Substitutions in a helical minibinder against a GDP-mannose pyrophosphatase

The starting design is a 76-residue, two-helix minibinder modelled against GDP-mannose pyrophosphatase from a Verrucomicrobiota bacterium. All structures and binding changes described here are computational predictions, not experimental observations.

Target sequence: MQEDNWQTASSERHFANAHLEVVTDHVQTPSRSQPCTWTIVHRKAVVIVAPMTRDGKIVLIRQERIPIRQSIWEMPSGQIDFVAGGADLGYPSETIEQVALSELREEAGYQLAKDGELIPLGHYFSSPGFTDERGYFFLARPVVPCPNHVRNESESILDCRPFTISEIHRMIAENEIRDGNTLGICARLAARGFISFQSPYF

Starting design: GLTRPELEERLRALIAEYLAVYKQQKAAIEAEEARLASGEAKDVTRVRQLQREHSAFRLRMHEEMRELRYQIRQAQ

In silico complex, binder last:
Amino acid sequence: MQEDNWQTASSERHFANAHLEVVTDHVQTPSRSQPCTWTIVHRKAVVIVAPMTRDGKIVLIRQERIPIRQSIWEMPSGQIDFVAGGADLGYPSETIEQVALSELREEAGYQLAKDGELIPLGHYFSSPGFTDERGYFFLARPVVPCPNHVRNESESILDCRPFTISEIHRMIAENEIRDGNTLGICARLAARGFISFQSPYF
Amino acid sequence: GLTRPELEERLRALIAEYLAVYKQQKAAIEAEEARLASGEAKDVTRVRQLQREHSAFRLRMHEEMRELRYQIRQAQ
């Protein structure tokens, strides 16, 4: 079976605006004997940044989210205007890293310390059953407050502060962290040994 | 219209333009933030204008890139 045996026979666009595009594709897949019809939402790729302070805390933002009509705690994140969702870039380029640092500064008011590093942690798909949206994970450590930052008035950031790993663990366990990007990067950080979750009970 | 290779070259050129302008606009915002912190700028009016210009630029360029990508998908 060839890995590149994907053939789009036709595609119909239903909607597009500045943020998304909805199409229905008719596709021959590598593993299926008959073409499939699938409605897809094309989205920009995103960066997700875990900002770690020198004492090992992670900065989260509380963001107002219109689709769910709630404000929830999240890692800083932002869209990559020049990368279509679904595109596989392998390791992120220097320009994607610049976007990650820009979004960290803009949303959280933090920046890398002079001795800091931005560590790529790979990517994930947020909901591949209907969208090609891909998220690129980064760890930024250590981070420090940006002394001159003026928050963009168009941002819906209600709060921003560092949390200990124990606090984040409890927030995940108690359904206080409900953002998929944030849960995903926490899993990646833990699996790669950058953080450790401890049971709060014996 | 244009052939697929011609459309792809236009998309690469548009991305290169986007990246150059993106960097310039971010640097301008940071410079104005420094002017606010030093007292050279008296209020947030200029930084807000630069932020709005950046947001509008991003929106416009995304729409252009999306349309080029759509045209590339149609150019079989």
């Amino acid at each position: 079976m060839q890995e590149d045996n994907w053939q789009t026979a036709s595609s119909e666009r239903h909607f597009a605006n500045a943020h998304l595009e909805v199409v229905t594709d008719h596709v021959q897949t590598p593993s299926r004997s008959q073409p499939c019809t699938w409605t897809i939402v094309h989205r920009k790729a995103v960066v997700i940044v875990a900002p770690m302070t020198r004492d090992g805390k992670i900065v989260l933002i509380r963001q107002e989210r219109i689709p769910i009509r709630q404000s929830i705690w999240e890692m800083p994140s932002g869209q990559i205007d020049f990368v279509a969702g679904g595109a596989d870039l392998g390791y992120p380029s220097e320009t994607i890293e610049q976007v990650a640092l820009s979004e960290l500064r803009e949303e959280a008011g933090y920046q890398l310390a002079k001795d800091g590093e931005l560590i790529p942690l790979g990517h994930y798909f947020s909901s591949p059953g209907f969208t090609d949206e891909r998220g690129y994970f980064f760890l930024a450590r250590p981070v420090v407050p940006c002394p001159n930052h003026v928050r963009n008035e168009s941002e819906s950031i209600l709060d921003c502060r560092p949390f200990t790993i124990s606090e984040i663990h409890r927030m995940i366990a108690e359904n206080e962290i409900r953002d998929g990007n944030t849960l995903g990067i926490c899993a990646r950080l833990a699996a790669r040994g950058f953080i450790s979750f401890q049971s709060p009970y014996f | 219209g244009l052939t697929r290779p011609e459309l792809e070259e236009r998309l690469r050129a548009l991305i290169a333009e986007y990246l150059a302008v993106y960097k310039q606009q971010k640097a301008a915002i940071e410079a104005e933030e420094a002017r606010l912190a030093s007292g050279e700028a008296k209020d947030v009016t200029r930084v807000r204008q630069l932020q709005r210009e950046h947001s509008a630029f991003r929106l416009r360029m995304h729409e252009e890139m999306r349309e080029l990508r759509y045209q590339i998908r149609q150019a079989q």

Both binder helices meet target D81 and F82. The first also runs along the target helix bearing S102, R105 and E106, while the second stretches from the target loop around V150 to target R13 and E21. Below, residues belong to the binder unless marked as the target's. Each variant is made from and compared with the reference, the best design so far, which is initially the starting design.

R58N replaces a second-helix arginine that forms salt bridges with target D81 and E103 and hydrogen-bonds to the backbone of target Q79. Predicted binding is reduced. N58 only rests against target D81, probably because a short, neutral amide lacks the reach and charge this acidic site favors.

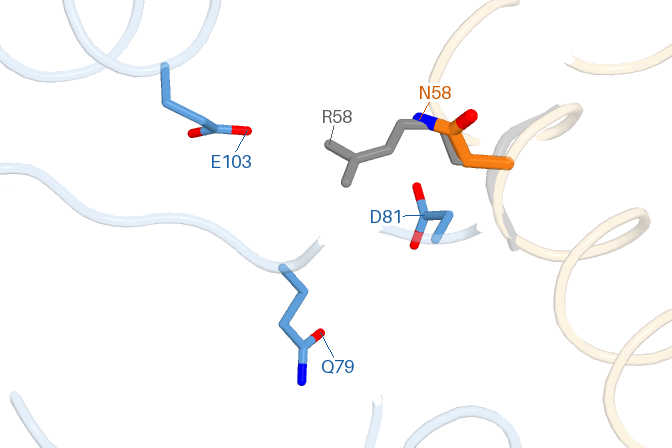
R58N beside target Q79, D81 and E103, with the old side chain gray, the new one orange and target residues blue. Dashes in these pictures mark polar contacts in a single prediction; only those that persist from model to model count as bonds in the text.

The next variant combines I15L, R66A and E67Q. I15 lies against target F82, R66 touches target A16 and hydrogen-bonds to the backbone of target N17, and E67 pairs with target R13. By the model, it is less likely to bind. L15 adds contact with target Y91, but A66 and Q67 merely graze target R13. The lost polar bonds may outweigh any relief from removing R66's positive charge near that arginine.

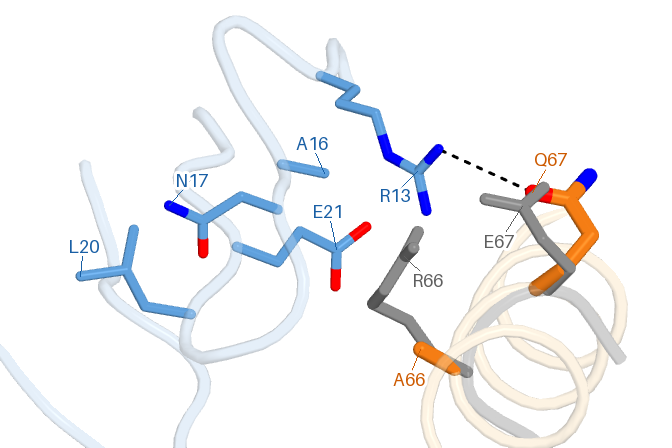
R66A and E67Q with target R13, A16, N17, L20 and E21.

S55R, H62I and E63D are made together. S55 brushes target N152 and S154, H62 contacts target K44 and hydrogen-bonds to the backbone of target A18, and E63 also touches that alanine. Predicted binding is essentially unchanged. I62 sits against target A18, K44 and D81, while R55 and D63 make little contact. R58 retains only its salt bridge to target D81, suggesting that its other contacts are more dispensable.

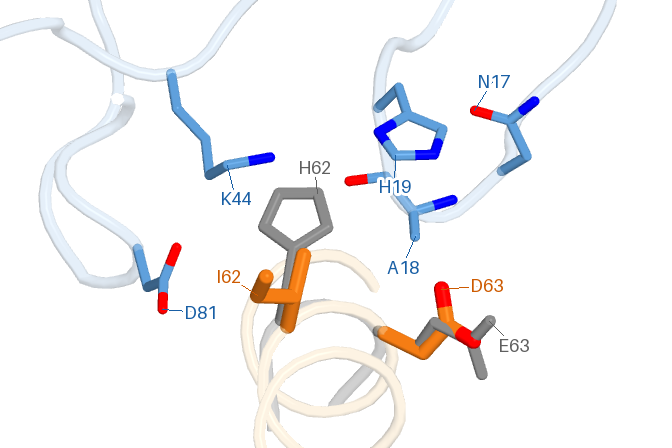
H62I and E63D with target N17, A18, H19, K44 and D81.

R58H again exchanges the arginine that reaches target Q79, D81 and E103. The modelled interface deteriorates. H58 hydrogen-bonds to target D81, but a mostly uncharged ring appears to be a poor substitute for a salt bridge.

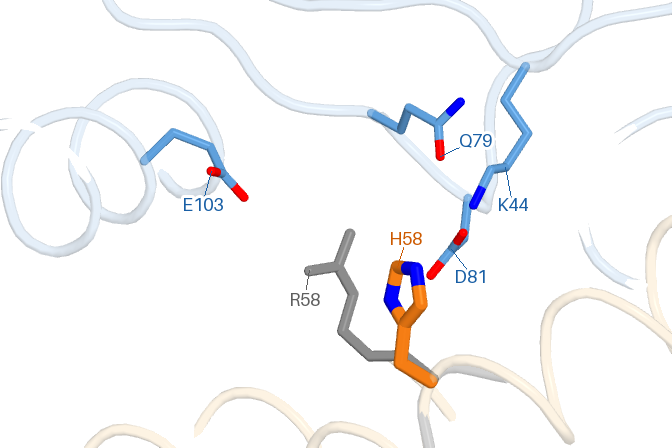
R58H with target K44, Q79, D81 and E103.

Y18M, K26Q and R69K alter residues that hydrogen-bond to target D81, S102 and the F82 backbone, respectively; K26 also pairs with target E106. The combination is predicted to be damaging. M18 still lies on target D81 and F82, and K69 on target A84, but those polar bonds disappear, as does the one from Y22 to target S102. Packing alone seems insufficient, although no single substitution can be blamed.

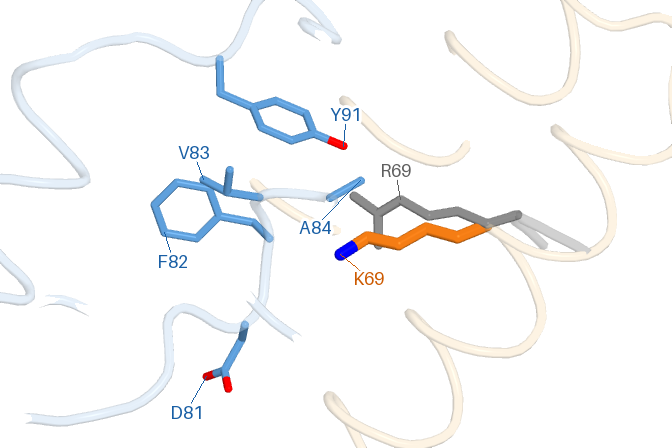
R69K with target D81, F82, V83, A84 and Y91.

L36Q changes a first-helix leucine that only skims target V150. It is predicted to be tolerated, and the reference stays the same. Q36 is similarly peripheral, near target N148 and V150, so the position probably contributes little.

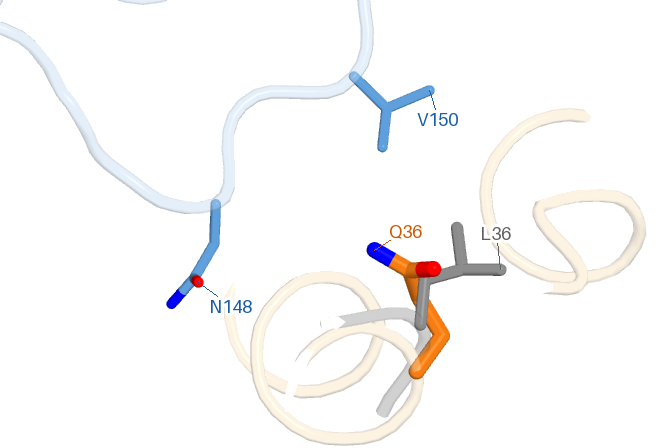
L36Q with target N148 and V150.

In the variant with V47L, R48N and R66L, the original residues touch target V150, target R151 and E153, and target A16 and N17, respectively. Predicted binding falls. L47 keeps its contact and L66 meets target E21, but N48 has no stable partner. The binder shifts, and Q51 and R52 lose their bonds to target V150 and E153. A loosened hold on this loop is a plausible cause.

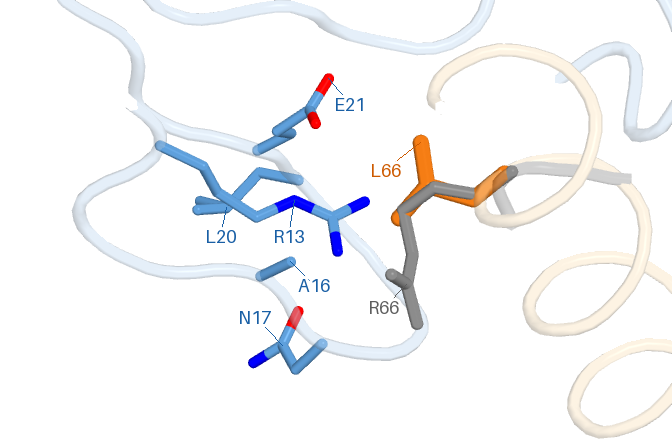
R66L with target R13, A16, N17, L20 and E21.

V47K, R58K and R73K place lysines at residues that contact target V150, D81 and E21, respectively. The model rates this variant less likely to bind. K47 largely leaves target V150, and K73 switches to target D25 and H42. K58 touches target D81 without a salt bridge, suggesting that charge alone does not replace arginine's reach and geometry, though the three effects are not separated.

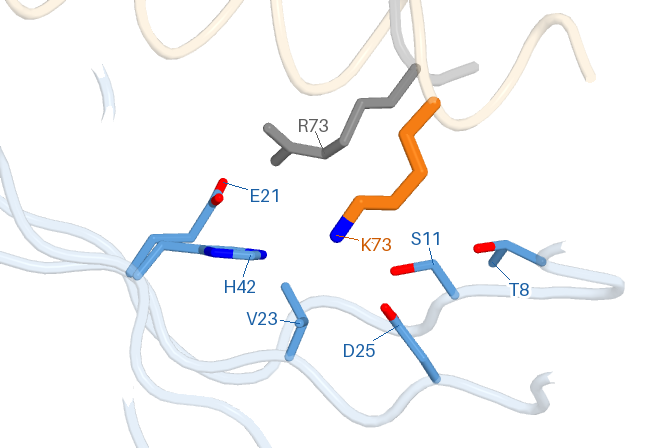
R73K with target T8, S11, E21, V23, D25 and H42.

A37K, Q51F and Y70N affect an alanine at the edge of target N148, a glutamine hydrogen-bonded to the backbone of target V150, and a tyrosine lying against target R13. The modelled interface worsens. K37 gains a backbone hydrogen bond to target P147, but F51 cannot supply one and N70 scarcely reaches the arginine. R48 and R52 also lose bonds to target R151 and E153, which may add to the cost.

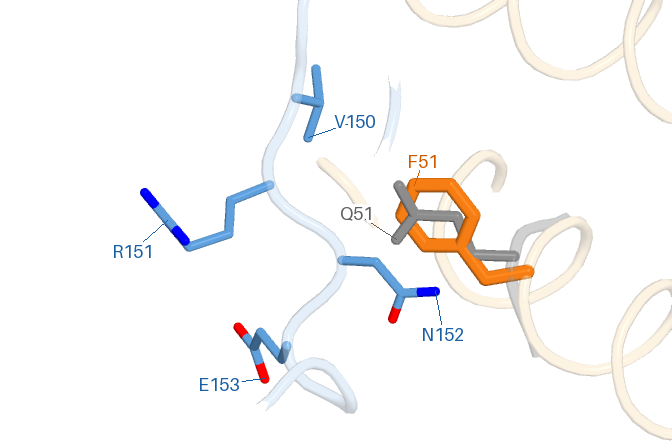
Q51F with target V150, R151, N152 and E153.

V47L, Q51R and Y70E revisit the pair on target V150 and the tyrosine on target R13. Predicted binding is again reduced. L47 and R51 preserve the original contacts, yet R48 and R52 lose the same bonds as in the preceding variant. E70 hardly meets target R13 despite its opposite charge. Either a disturbed loop contact or the missing aromatic ring could be responsible.

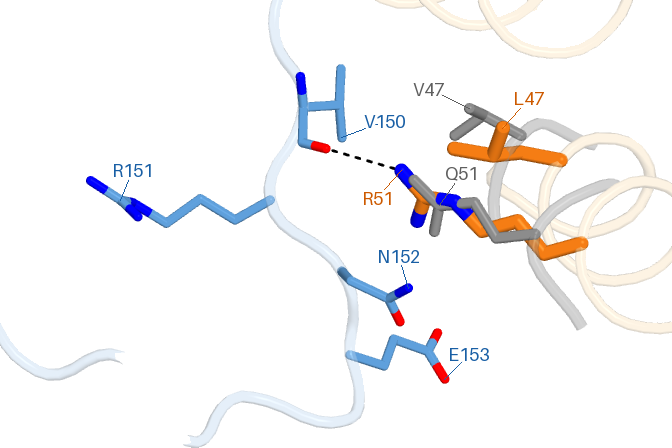
Q51R and V47L with target V150, R151, N152 and E153.

Y22R, S55K and M65F replace a tyrosine hydrogen-bonded to target S102, the serine near target S154, and a methionine against target D81 and F82. The modelled interface improves, and this variant becomes the reference. R22 keeps the hydrogen bond and adds packing on target V99, K55 reaches target S154, and F65 offers an aromatic ring to target D81 and F82. Fuller packing may explain the gain, but the credit cannot be divided. R58 again keeps only its salt bridge to target D81.

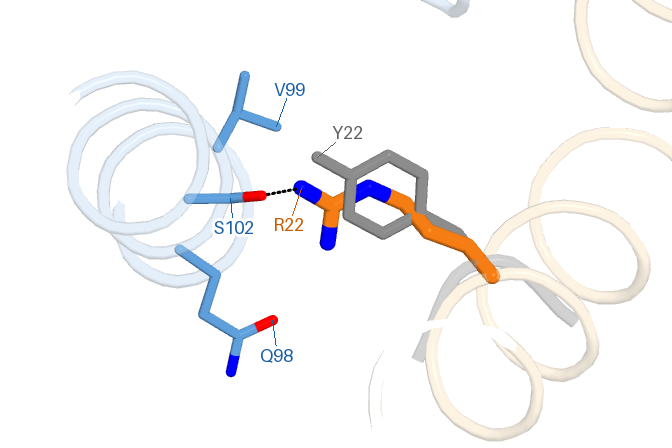
Y22R with target Q98, V99 and S102.

H62G removes a side chain that, in the new reference, touches and hydrogen-bonds to target K44. The substitution is predicted to be advantageous and is carried into the reference. G62 makes almost no contact, while R58 settles back against target D81 and E63 against target A18. The extra room may help these neighbors fit, although the contacts do not fully explain the gain.

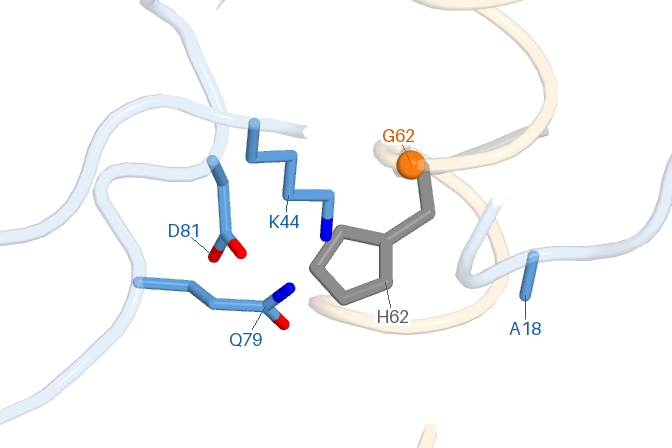
H62G with target A18, K44, Q79 and D81.

L19K, R22M and E67D change the leucine against target F82 and T95, the arginine on target V99 and S102, and the glutamate paired with target R13. This variant is far less likely to bind, by the model. D67 keeps the salt bridge and K19 gains a hydrogen bond to target T95, but M22 disengages and K26 loses target E106. Likely contributors are the weakened hold on the target helix and a charge placed beside the nonpolar ring of target F82.

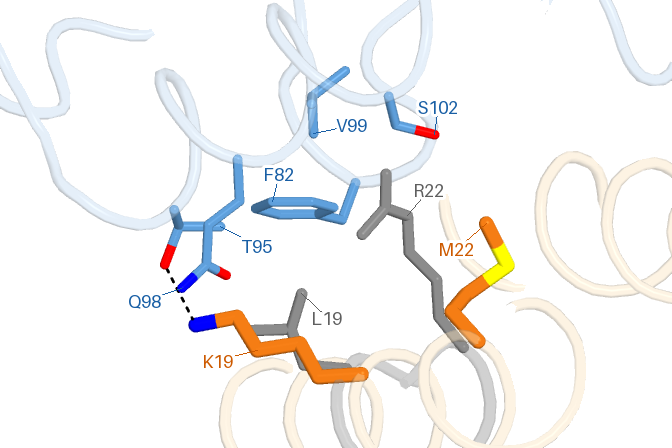
L19K and R22M with target F82, T95, Q98, V99 and S102.

L59R, R66S and Y70E involve a leucine now only near target A18 and H19, the arginine spanning target A16, N17 and E21, and the tyrosine on target R13. Together they are predicted to be damaging. R59 remains marginal, and S66 trades broad contact for a hydrogen bond to target R13. E70 touches that arginine but lies close to target E21, where repulsion may count against it.

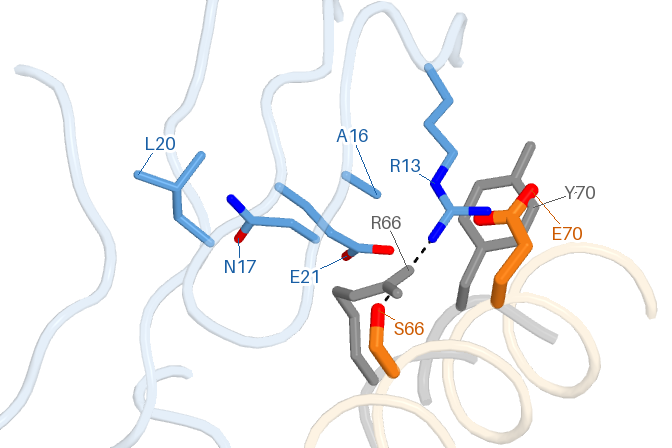
R66S and Y70E with target R13, A16, N17, L20 and E21.

L11M alters a first-helix residue with no persistent target contact. Predicted binding stays about level, so it is not adopted. M11 just reaches target Y91, apparently too lightly to matter.

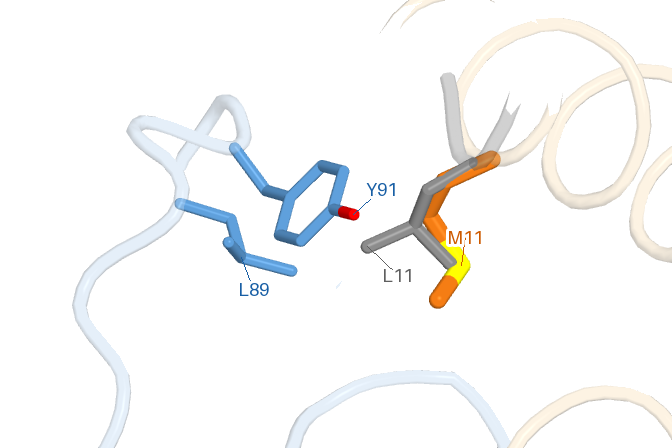
L11M with target L89 and Y91.

The best design overall carries Y22R, S55K, H62G and M65F. Its interface is modelled with confidence, and its predicted binding is greatly improved over the start.

Final design: GLTRPELEERLRALIAEYLAVRKQQKAAIEAEEARLASGEAKDVTRVRQLQREHKAFRLRMGEEFRELRYQIRQAQ

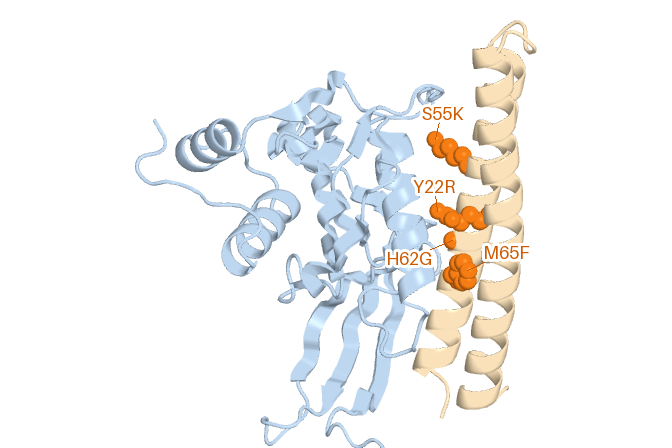
The final complex, with the target pale blue, the binder pale orange and side chains that differ from the start as orange spheres.

The predictions favor nonpolar packing around target F82 from I15, Y18, L19 and F65, with Y18 hydrogen-bonding and R58 forming a salt bridge to target D81. Long, basic R22 and K26 suit the target helix. V47, R48, Q51 and R52 hold the target loop from V150 to E153, alongside E33 and K55, while R66, E67, Y70 and R73 cover the region around target R13 and E21. Position 62 favors glycine over histidine, and positions 11 and 36 appear permissive. The clearest change to avoid is replacing R58. On the weaker evidence of combined substitutions, the predictions also disfavor lysine at 19, methionine at 22, larger residues at 47 or 51, and loss of R66 or Y70.